# Side-chain substitutions in a minibinder against a DUF5615 protein

The target was a DUF5615 domain-containing protein from the Terrabacteria group.

Target sequence: MKLLLDEMWPPDIAVQLRRHGHDVDAVAARADFRTQPDPVVWAVAQHEARVIVTENVPDFRQMALEYQSQGRVHAGLIFTNNRRHPRHDRRTAGRLVTALLALLASTAVMTGREHWLD

Starting binder sequence: MSKRKRRRRVFMFIFKASDLKDIDVKEFLKKFPSKKGRTVKLKNGITLQLVKISDDPVFVVVIVYNKKSNKSVKEAEEIAKKVLKKLAKKA

Predicted starting complex, target first:
């Protein structure tokens, strides 16, 4: 499973996950993509076969539905919730790393699916 | 109970430039020297944003903004292809 962290997540999360041997990239570490609209982030994720990790449920769910209406299968979506993973809390990055490591160690299949991060 | 006709305001396509007819890859790269992309505004409430995401092979994301929500996915794809071909047409 390869991940792409959406722009709201600091790139240090991707660095920590890579230190554990996982293929993780971050929109925030790609300056050209950080200023791009969500459809570009979506298209890049599908091209690179990356599961998007994002707090933006409405926009990415709509893009997944459009992809499926074209007979396509997307790489998967991992949604986060600000109540569970509050972005203003300095401890959230470490907790997100821990939660994502647990998911990456599992046998979970994300292809074509939505997953809510505990 | 009637079903509402579903129409999309935004479509997303990815194209491999070498798969499109009449595309000169060298000429295309000159027009897209960076990943900043290009915006093309058409009549009829259609706006396109074109973003090169790879140089070898050349892949381009085309986002079609259909403000009037009046185009099918097939119509939007054909619009995207026509615009790409015009931008990259061989001299």
């Amino acid at each position: 499973m390869k991940l792409l962290l959406d722009e709201m997540w600091p790139p240090d999360i991707a660095v920590q996950l890579r230190r554990h041997g996982h293929d993780v990239d971050a929109v925030a570490a790609r300056a050209d993509f950080r200023t791009q609209p969500d459809p570009v982030v979506w298209a890049v994720a599908q091209h690179e076969a990356r599961v998007i990790v994002t707090e933006n449920v409405p926009d990415f769910r709509q893009m997944a539905l459009e992809y499926q209406s074209q007979g396509r299968v997307h790489a998967g979506l991992i949604f986060t919730n600000n109540r569970r993973h509050p972005r203003h809390d300095r401890r959230t990055a470490g907790r997100l790393v821990t939660a994502l490591l647990a998911l990456l160690a599992s046998t979970a299949v994300m292809t074509g699916r939505e997953h809510w991060l505990d | 109970m009637s079903k509402r006709k579903r129409r999309r305001r935004v479509f997303m396509f990815i194209f491999k430039a070498s798969d499109l007819k009449d595309i000169d890859v060298k000429e295309f790269l000159k027009k897209f020297p960076s990943k900043k992309g290009r915006t093309v505004k058409l009549k009829n409430g259609i706006t396109l944003q074109l973003v090169k995401i790879s140089d070898d092979p050349v892949f381009v994301v085309v986002i079609v903004y259909n403000k009037k929500s009046n185009k099918s996915v097939k119509e939007a794809e054909e619009i995207a292809k026509k615009v790409l071909k015009k931008l990259a047409k061989k001299a």

All structures and binding outcomes described here were computed rather than measured.

## The binder's strands and first helix

The sequence containing V10I+I63P was predicted to bind more loosely than the starting design, the initial baseline. Binder V10 had grazed target P39, and I63 had packed against target P39 and V40. The variant had no reliable pose. Proline lacks the backbone NH used in strand pairing and may have disturbed the fourth strand, although neither substitution was tested alone.

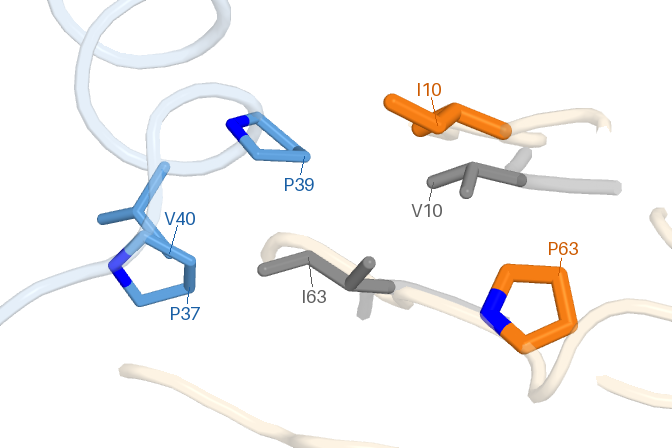
V10I+I63P near target P37, P39 and V40, with old side chains gray, new ones orange and target residues blue. Here and below, any dashes link polar atoms that lie close in one sampled model; the text goes by what most predictions agree on, which may be fewer bonds.

The R6L+F59P variant's modelled grip was looser than the baseline's, and its placement was uncertain. Binder R6 had made no lasting contact, whereas F59 had rested against target H47. Proline removed that aromatic ring and again interrupted the fourth strand, making it the likelier cause.

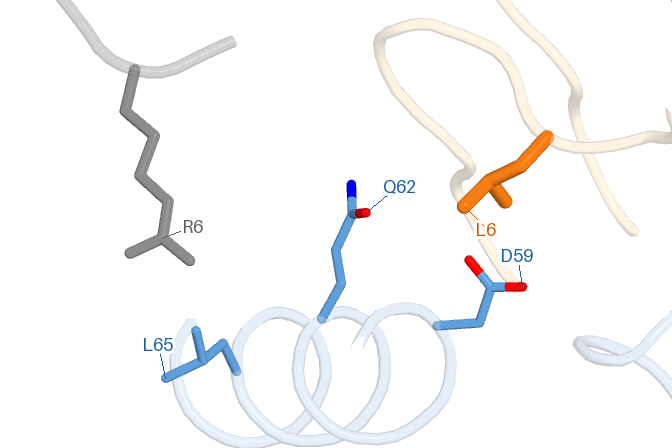
R6L near target D59, Q62 and L65, with the variant superimposed on the earlier pose.

Incorporating F13I reduced predicted affinity. Binder F13, in the first strand, had only brushed target Q70, yet no dependable pose emerged without it. So light a contact hardly explained the loss; the ring may instead have supported the binder's fold.

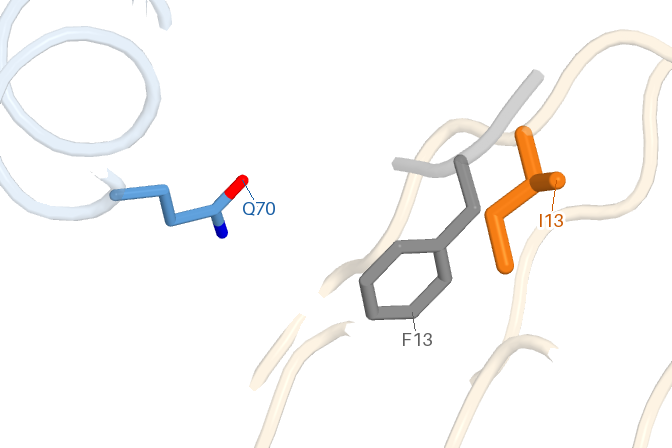
F13I beside target Q70.

After R6K+I63T, computed affinity was much lower, with no credible pose. The first substitution conserved the charge at a binder position lacking stable contacts. The second put a smaller, polar side chain where isoleucine had covered target P39 and V40, probably a poor match for that nonpolar patch.

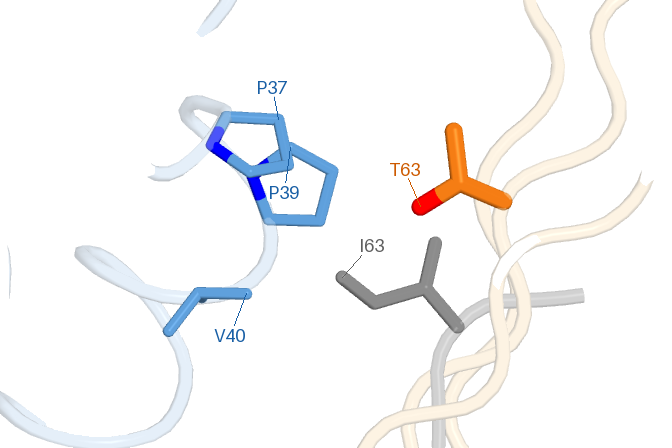
I63T near target P37, P39 and V40.

F13I+I63T rendered the binder far less potent than the baseline in the predictions. The pose was again unresolved. Because F13I alone had cost less, threonine appeared to add to the damage, consistent with target P39 and V40 favoring a hydrophobic partner.

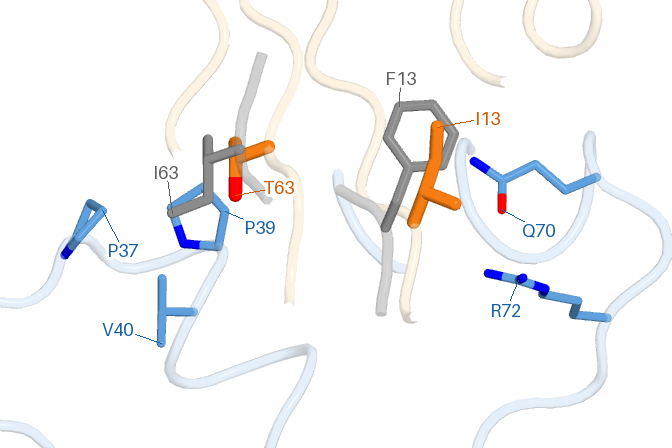
F13I+I63T with target P37, P39, V40, Q70 and R72.

## The first strand and N-terminal segment

The sequence containing M12V was predicted to bind more tightly and became the baseline. Binder M12 had packed against target P39, W42 and M63. Valine kept the contact with target P39, added one with target A43 and formed a backbone hydrogen bond to target R72. Its short, β-branched side chain suits a strand and may have let the backbone approach the target more closely.

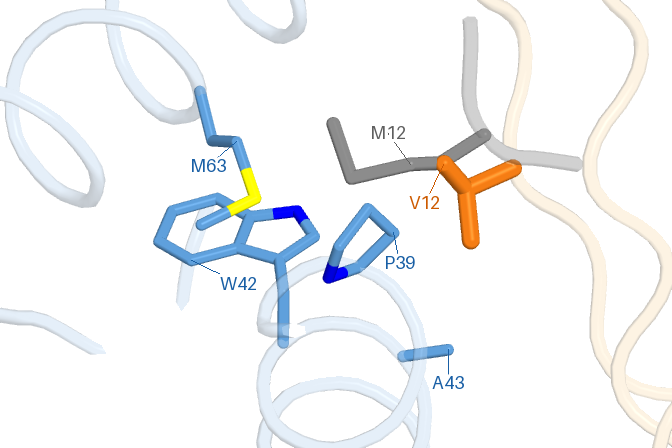
M12V among target P39, W42, A43 and M63.

The V10A+V12I+F13P variant's predicted grip was much looser, and it could not be placed with confidence. In the baseline, the backbones of binder V10 and V12 had hydrogen-bonded to target Q70 and R72, respectively, while F13 skimmed target R72. Proline could have distorted this strand, though the smaller residue at 10 and the larger one at 12 may also have contributed.

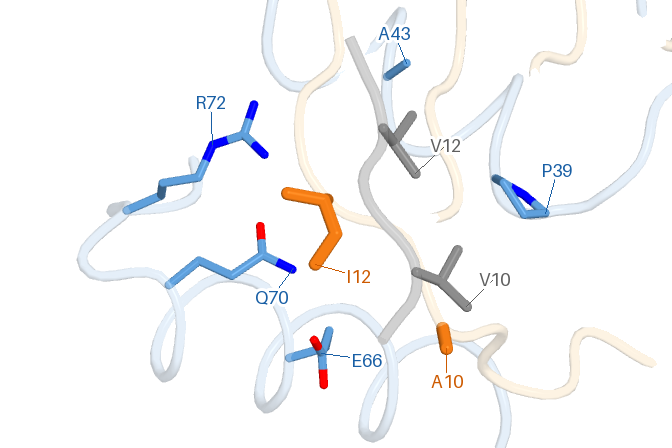
V10A and V12I near target P39, A43, E66, Q70 and R72, with the variant superimposed on the earlier pose.

Incorporating R4I+R8M boosted computed affinity, and both substitutions were carried forward. Neither binder position, in the first helix and following loop, held a steady target contact in the baseline or the variant, so contacts did not explain the gain. Reduced charge repulsion within this very basic segment was one possibility.

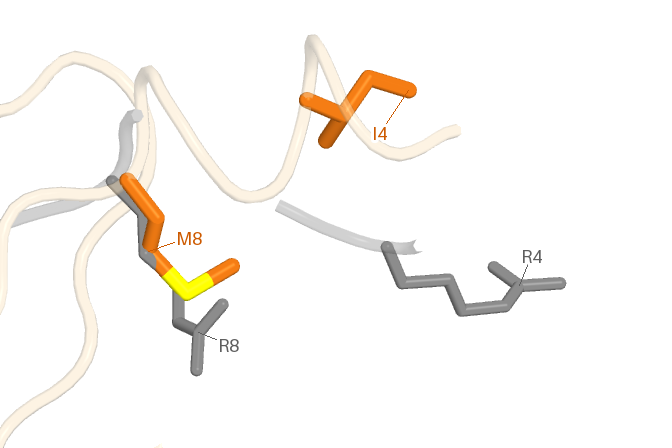
R4I+R8M, with no target residue close enough to be drawn.

After F13A, predicted affinity was much lower and the pose was indeterminate. Binder F13 had made only marginal contact with target R72. As with isoleucine earlier, removing the ring was costly, suggesting that its bulk helped hold the strand in shape.

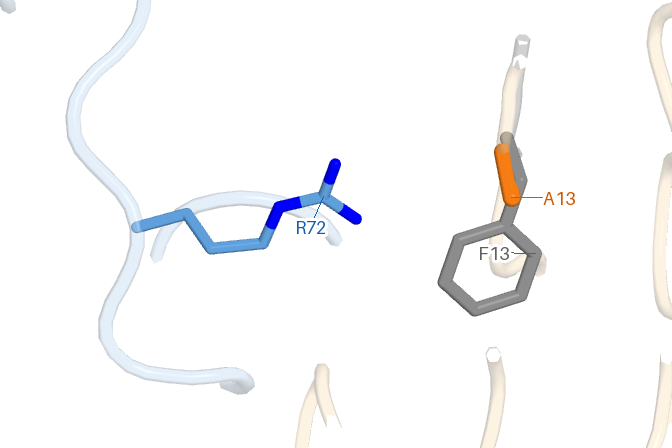
F13A beside target R72.

## The loops, third helix and first strand

G37P left the binder about as potent as the baseline in the predictions and was not retained. Glycine had no persistent contact from this binder loop, while proline packed against target Q36. The loop apparently tolerated a rigid residue, but the added contact brought no clear benefit.

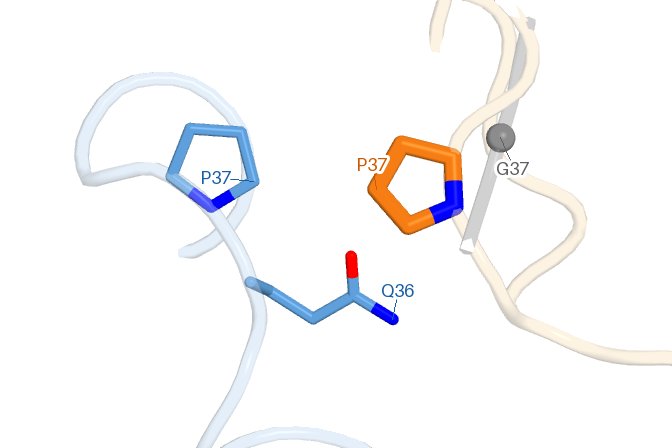
Binder G37P near target Q36 and P37.

The sequence containing S34V+K67E+V73P was expected to bind far more loosely. Binder loop positions 34 and 67 had no stable contacts with either side chain. Binder V73 had packed against target Q70 and R72, but proline retained only the former and may have strained the third helix. The pose shifted: binder R9 lost its packing on target E66, and V10 its backbone hydrogen bond to target Q70. New contacts, including binder F11 against target E66, evidently did not compensate.

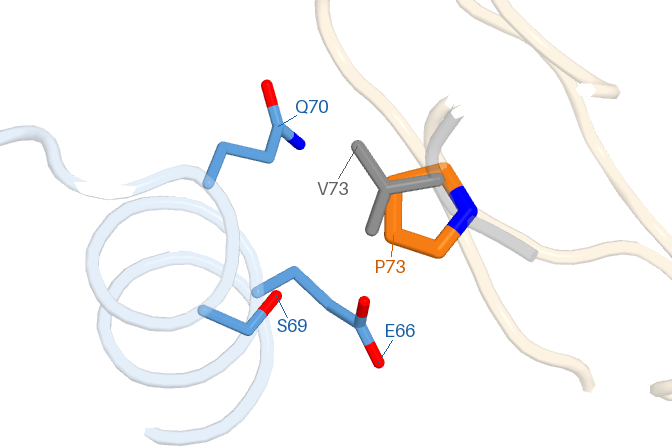
V73P near target E66, S69 and Q70, with the old binder superimposed on the new pose.

The V10W+V73M variant's computed grip was much looser. Tryptophan packed against target P39 and M63, but the backbone hydrogen bond from this position to target Q70 disappeared. Binder M73 reached target Q70 but no longer R72. The binder also moved, breaking the salt bridge between its R9 and target E66. The larger side chains may have pushed the first strand out of place.

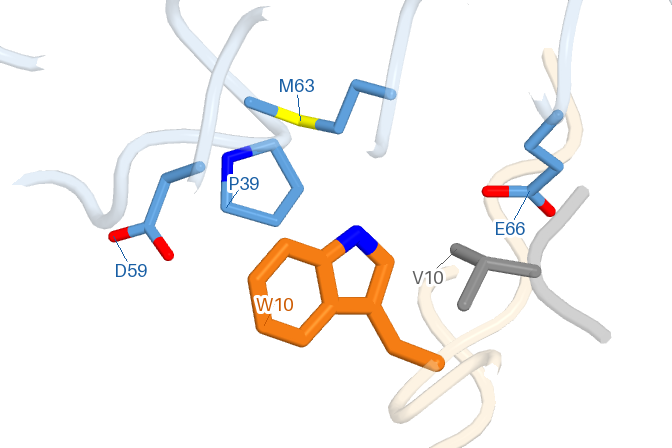
V10W among target P39, D59, M63 and E66.

## The sheet face and flanking loops

Incorporating Q49I+V51L+I53L in the third strand sharply reduced predicted affinity. Binder I49 packed more fully than glutamine against target P37, but L51 largely lost valine's contact with target V40. Binder L53 traded light contacts with target D32, V40 and V44 for packing on target H47. In the altered pose, binder V10 and V12 both lost their backbone hydrogen bonds, suggesting that the reshaped face seated poorly.

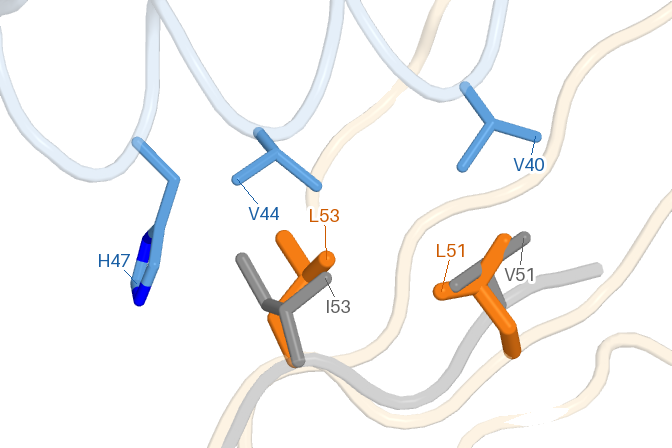
V51L and I53L near target V40, V44 and H47, with the old binder superimposed on the new pose.

After F59V, modelled affinity was lower. Valine still packed against target H47, but the pose changed: binder I14 gained contact with target A43, while binder V61 lost target V40. The smaller side chain may have covered the histidine less well in this setting.

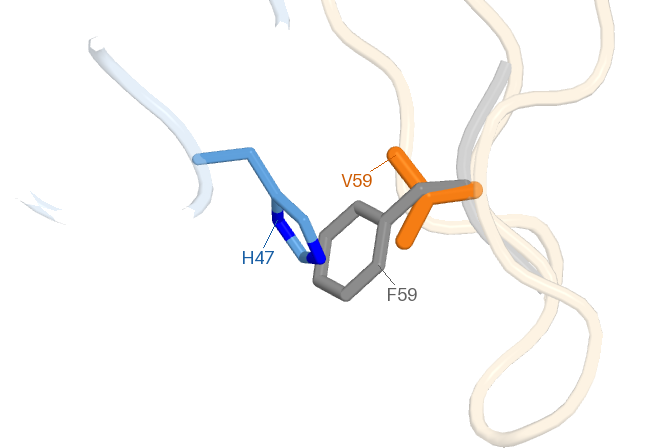
F59V beside target H47, with the old binder superimposed on the new pose.

K35F made the binder less potent than the baseline in the predictions. Lysine had packed against target D32 and formed a backbone hydrogen bond to target Q36. Phenylalanine kept only the packing, and binder V61 slipped away from target V40. An aromatic ring was probably a poor neighbor for the acidic aspartate.

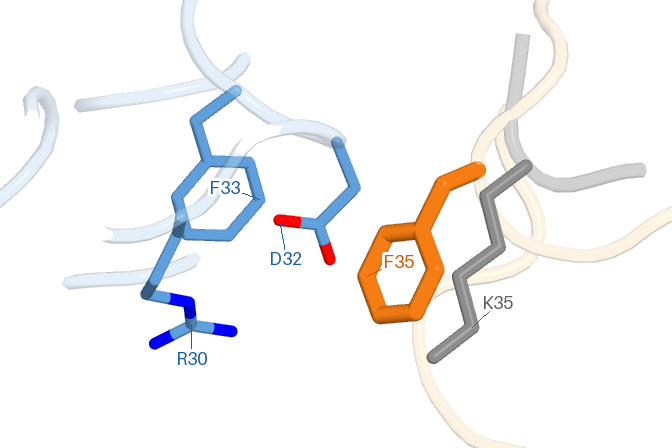
K35F near target R30, D32 and F33, with the old binder superimposed on the new pose.

The sequence containing R6G+F11M+I14A was predicted to bind much more loosely. Glycine gave up a faint contact with target Q62. Binder F11 and I14 had packed against target Q70 and H47, respectively, whereas their replacements merely grazed target E66 and R72. As the pose moved, binder V12 lost target A43 and V51 lost target V40. Reduced hydrophobic bulk along the first strand was a plausible cause.

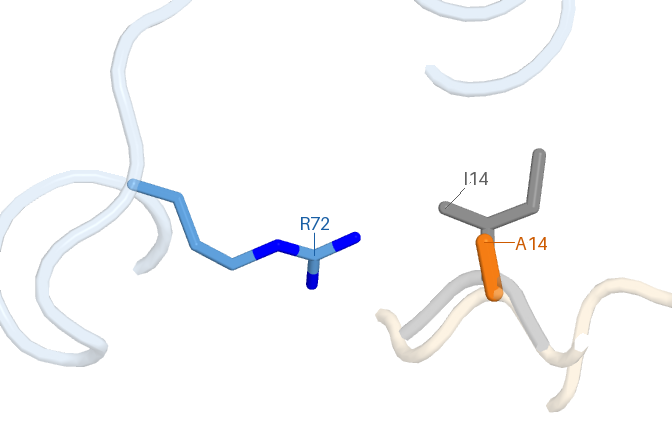
I14A near target R72, with the old binder superimposed on the new pose.

The K35G+F59V+V61A variant's predicted grip was far tighter, and it became the baseline. Binder G35 lost lysine's contacts and only brushed target Q36, V59 stayed against target H47, and A61 exchanged packing on target V40 and A43 for a light touch on the latter. The binder repositioned, sacrificing contacts that included the backbone hydrogen bond from its V10 to target Q70. However, binder R7 gained a salt bridge to target D59, plus packing and a hydrogen bond with target Q62. Smaller side chains may together have permitted this seating. F59V alone had been unfavorable, so the gain appeared to require one or both of the other substitutions.

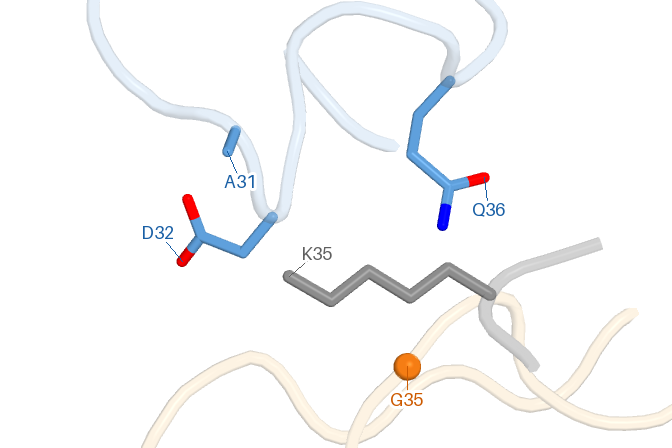
K35G near target A31, D32 and Q36.

Incorporating R7W+G35Q reduced computed affinity. Binder R7 had packed against target P58 and Q62, hydrogen-bonded to the latter and paired its charge with target D59. Tryptophan maintained none of these contacts. Binder Q35 packed against target D32 and regained the backbone hydrogen bond to target Q36, and binder I4 reached target D59 and M63. These additions apparently failed to offset the lost arginine, although the two substitutions were not separated.

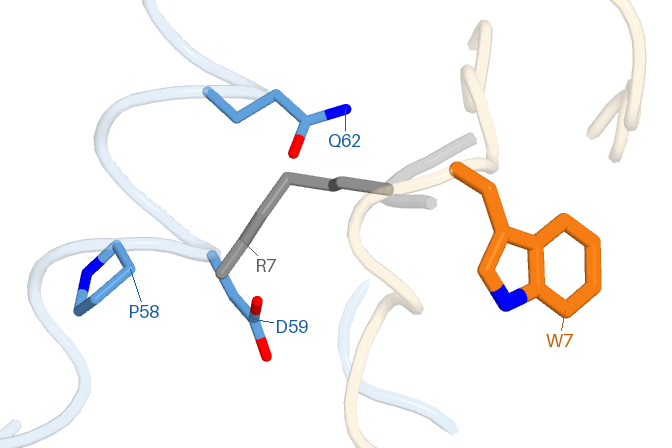
R7W near target P58, D59 and Q62.

## The complete interface

The best design carried R4I+R8M+M12V+K35G+F59V+V61A. It was predicted to bind far more tightly than the starting design, with a confidently modelled interface.

Final binder sequence: MSKIKRRMRVFVFIFKASDLKDIDVKEFLKKFPSGKGRTVKLKNGITLQLVKISDDPVVVAVIVYNKKSNKSVKEAEEIAKKVLKKLAKKA

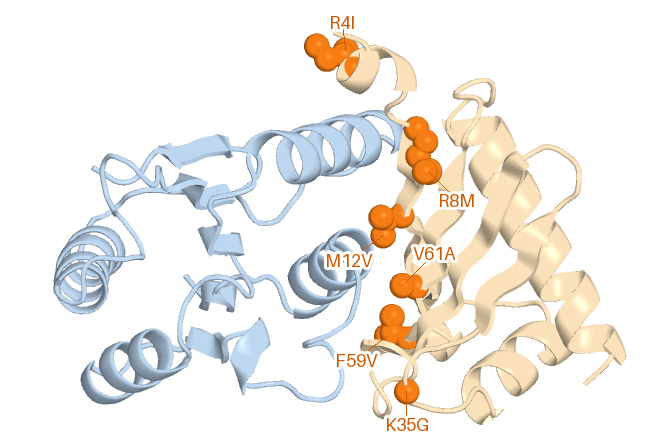
The final complex, with the target pale blue, the binder pale orange and side chains that differ from the start as orange spheres.

The predictions favored a hydrophobic binder sheet laid across the target's helical surface. Compact V12 fitted against target P39, W42 and A43 while its backbone bonded to target Q70. Binder V10, V51 and I63 covered target P39 and V40, and I14 met target A43 and Q46. Binder I53 and V59 packed against target H47, F11 against target E66, and V73 against target S69 and Q70. Phenylalanine was preferred at binder position 13, possibly for structural reasons.

At the edge, the predictions favored positive charges opposite the target's acidic residues: binder R7 at target D59 and binder R9 at target E66. Small residues at binder positions 35, 59 and 61 were favorable as a set.

Changes to avoid were smaller residues at binder position 13, phenylalanine at 35 and valine at 59 on its own. On the weaker evidence of combined substitutions, the predictions also disfavored proline in the strands or third helix, a polar residue at 63, tryptophan at 7 or 10, leucines at 51 and 53, and loss of bulk at 11 and 14.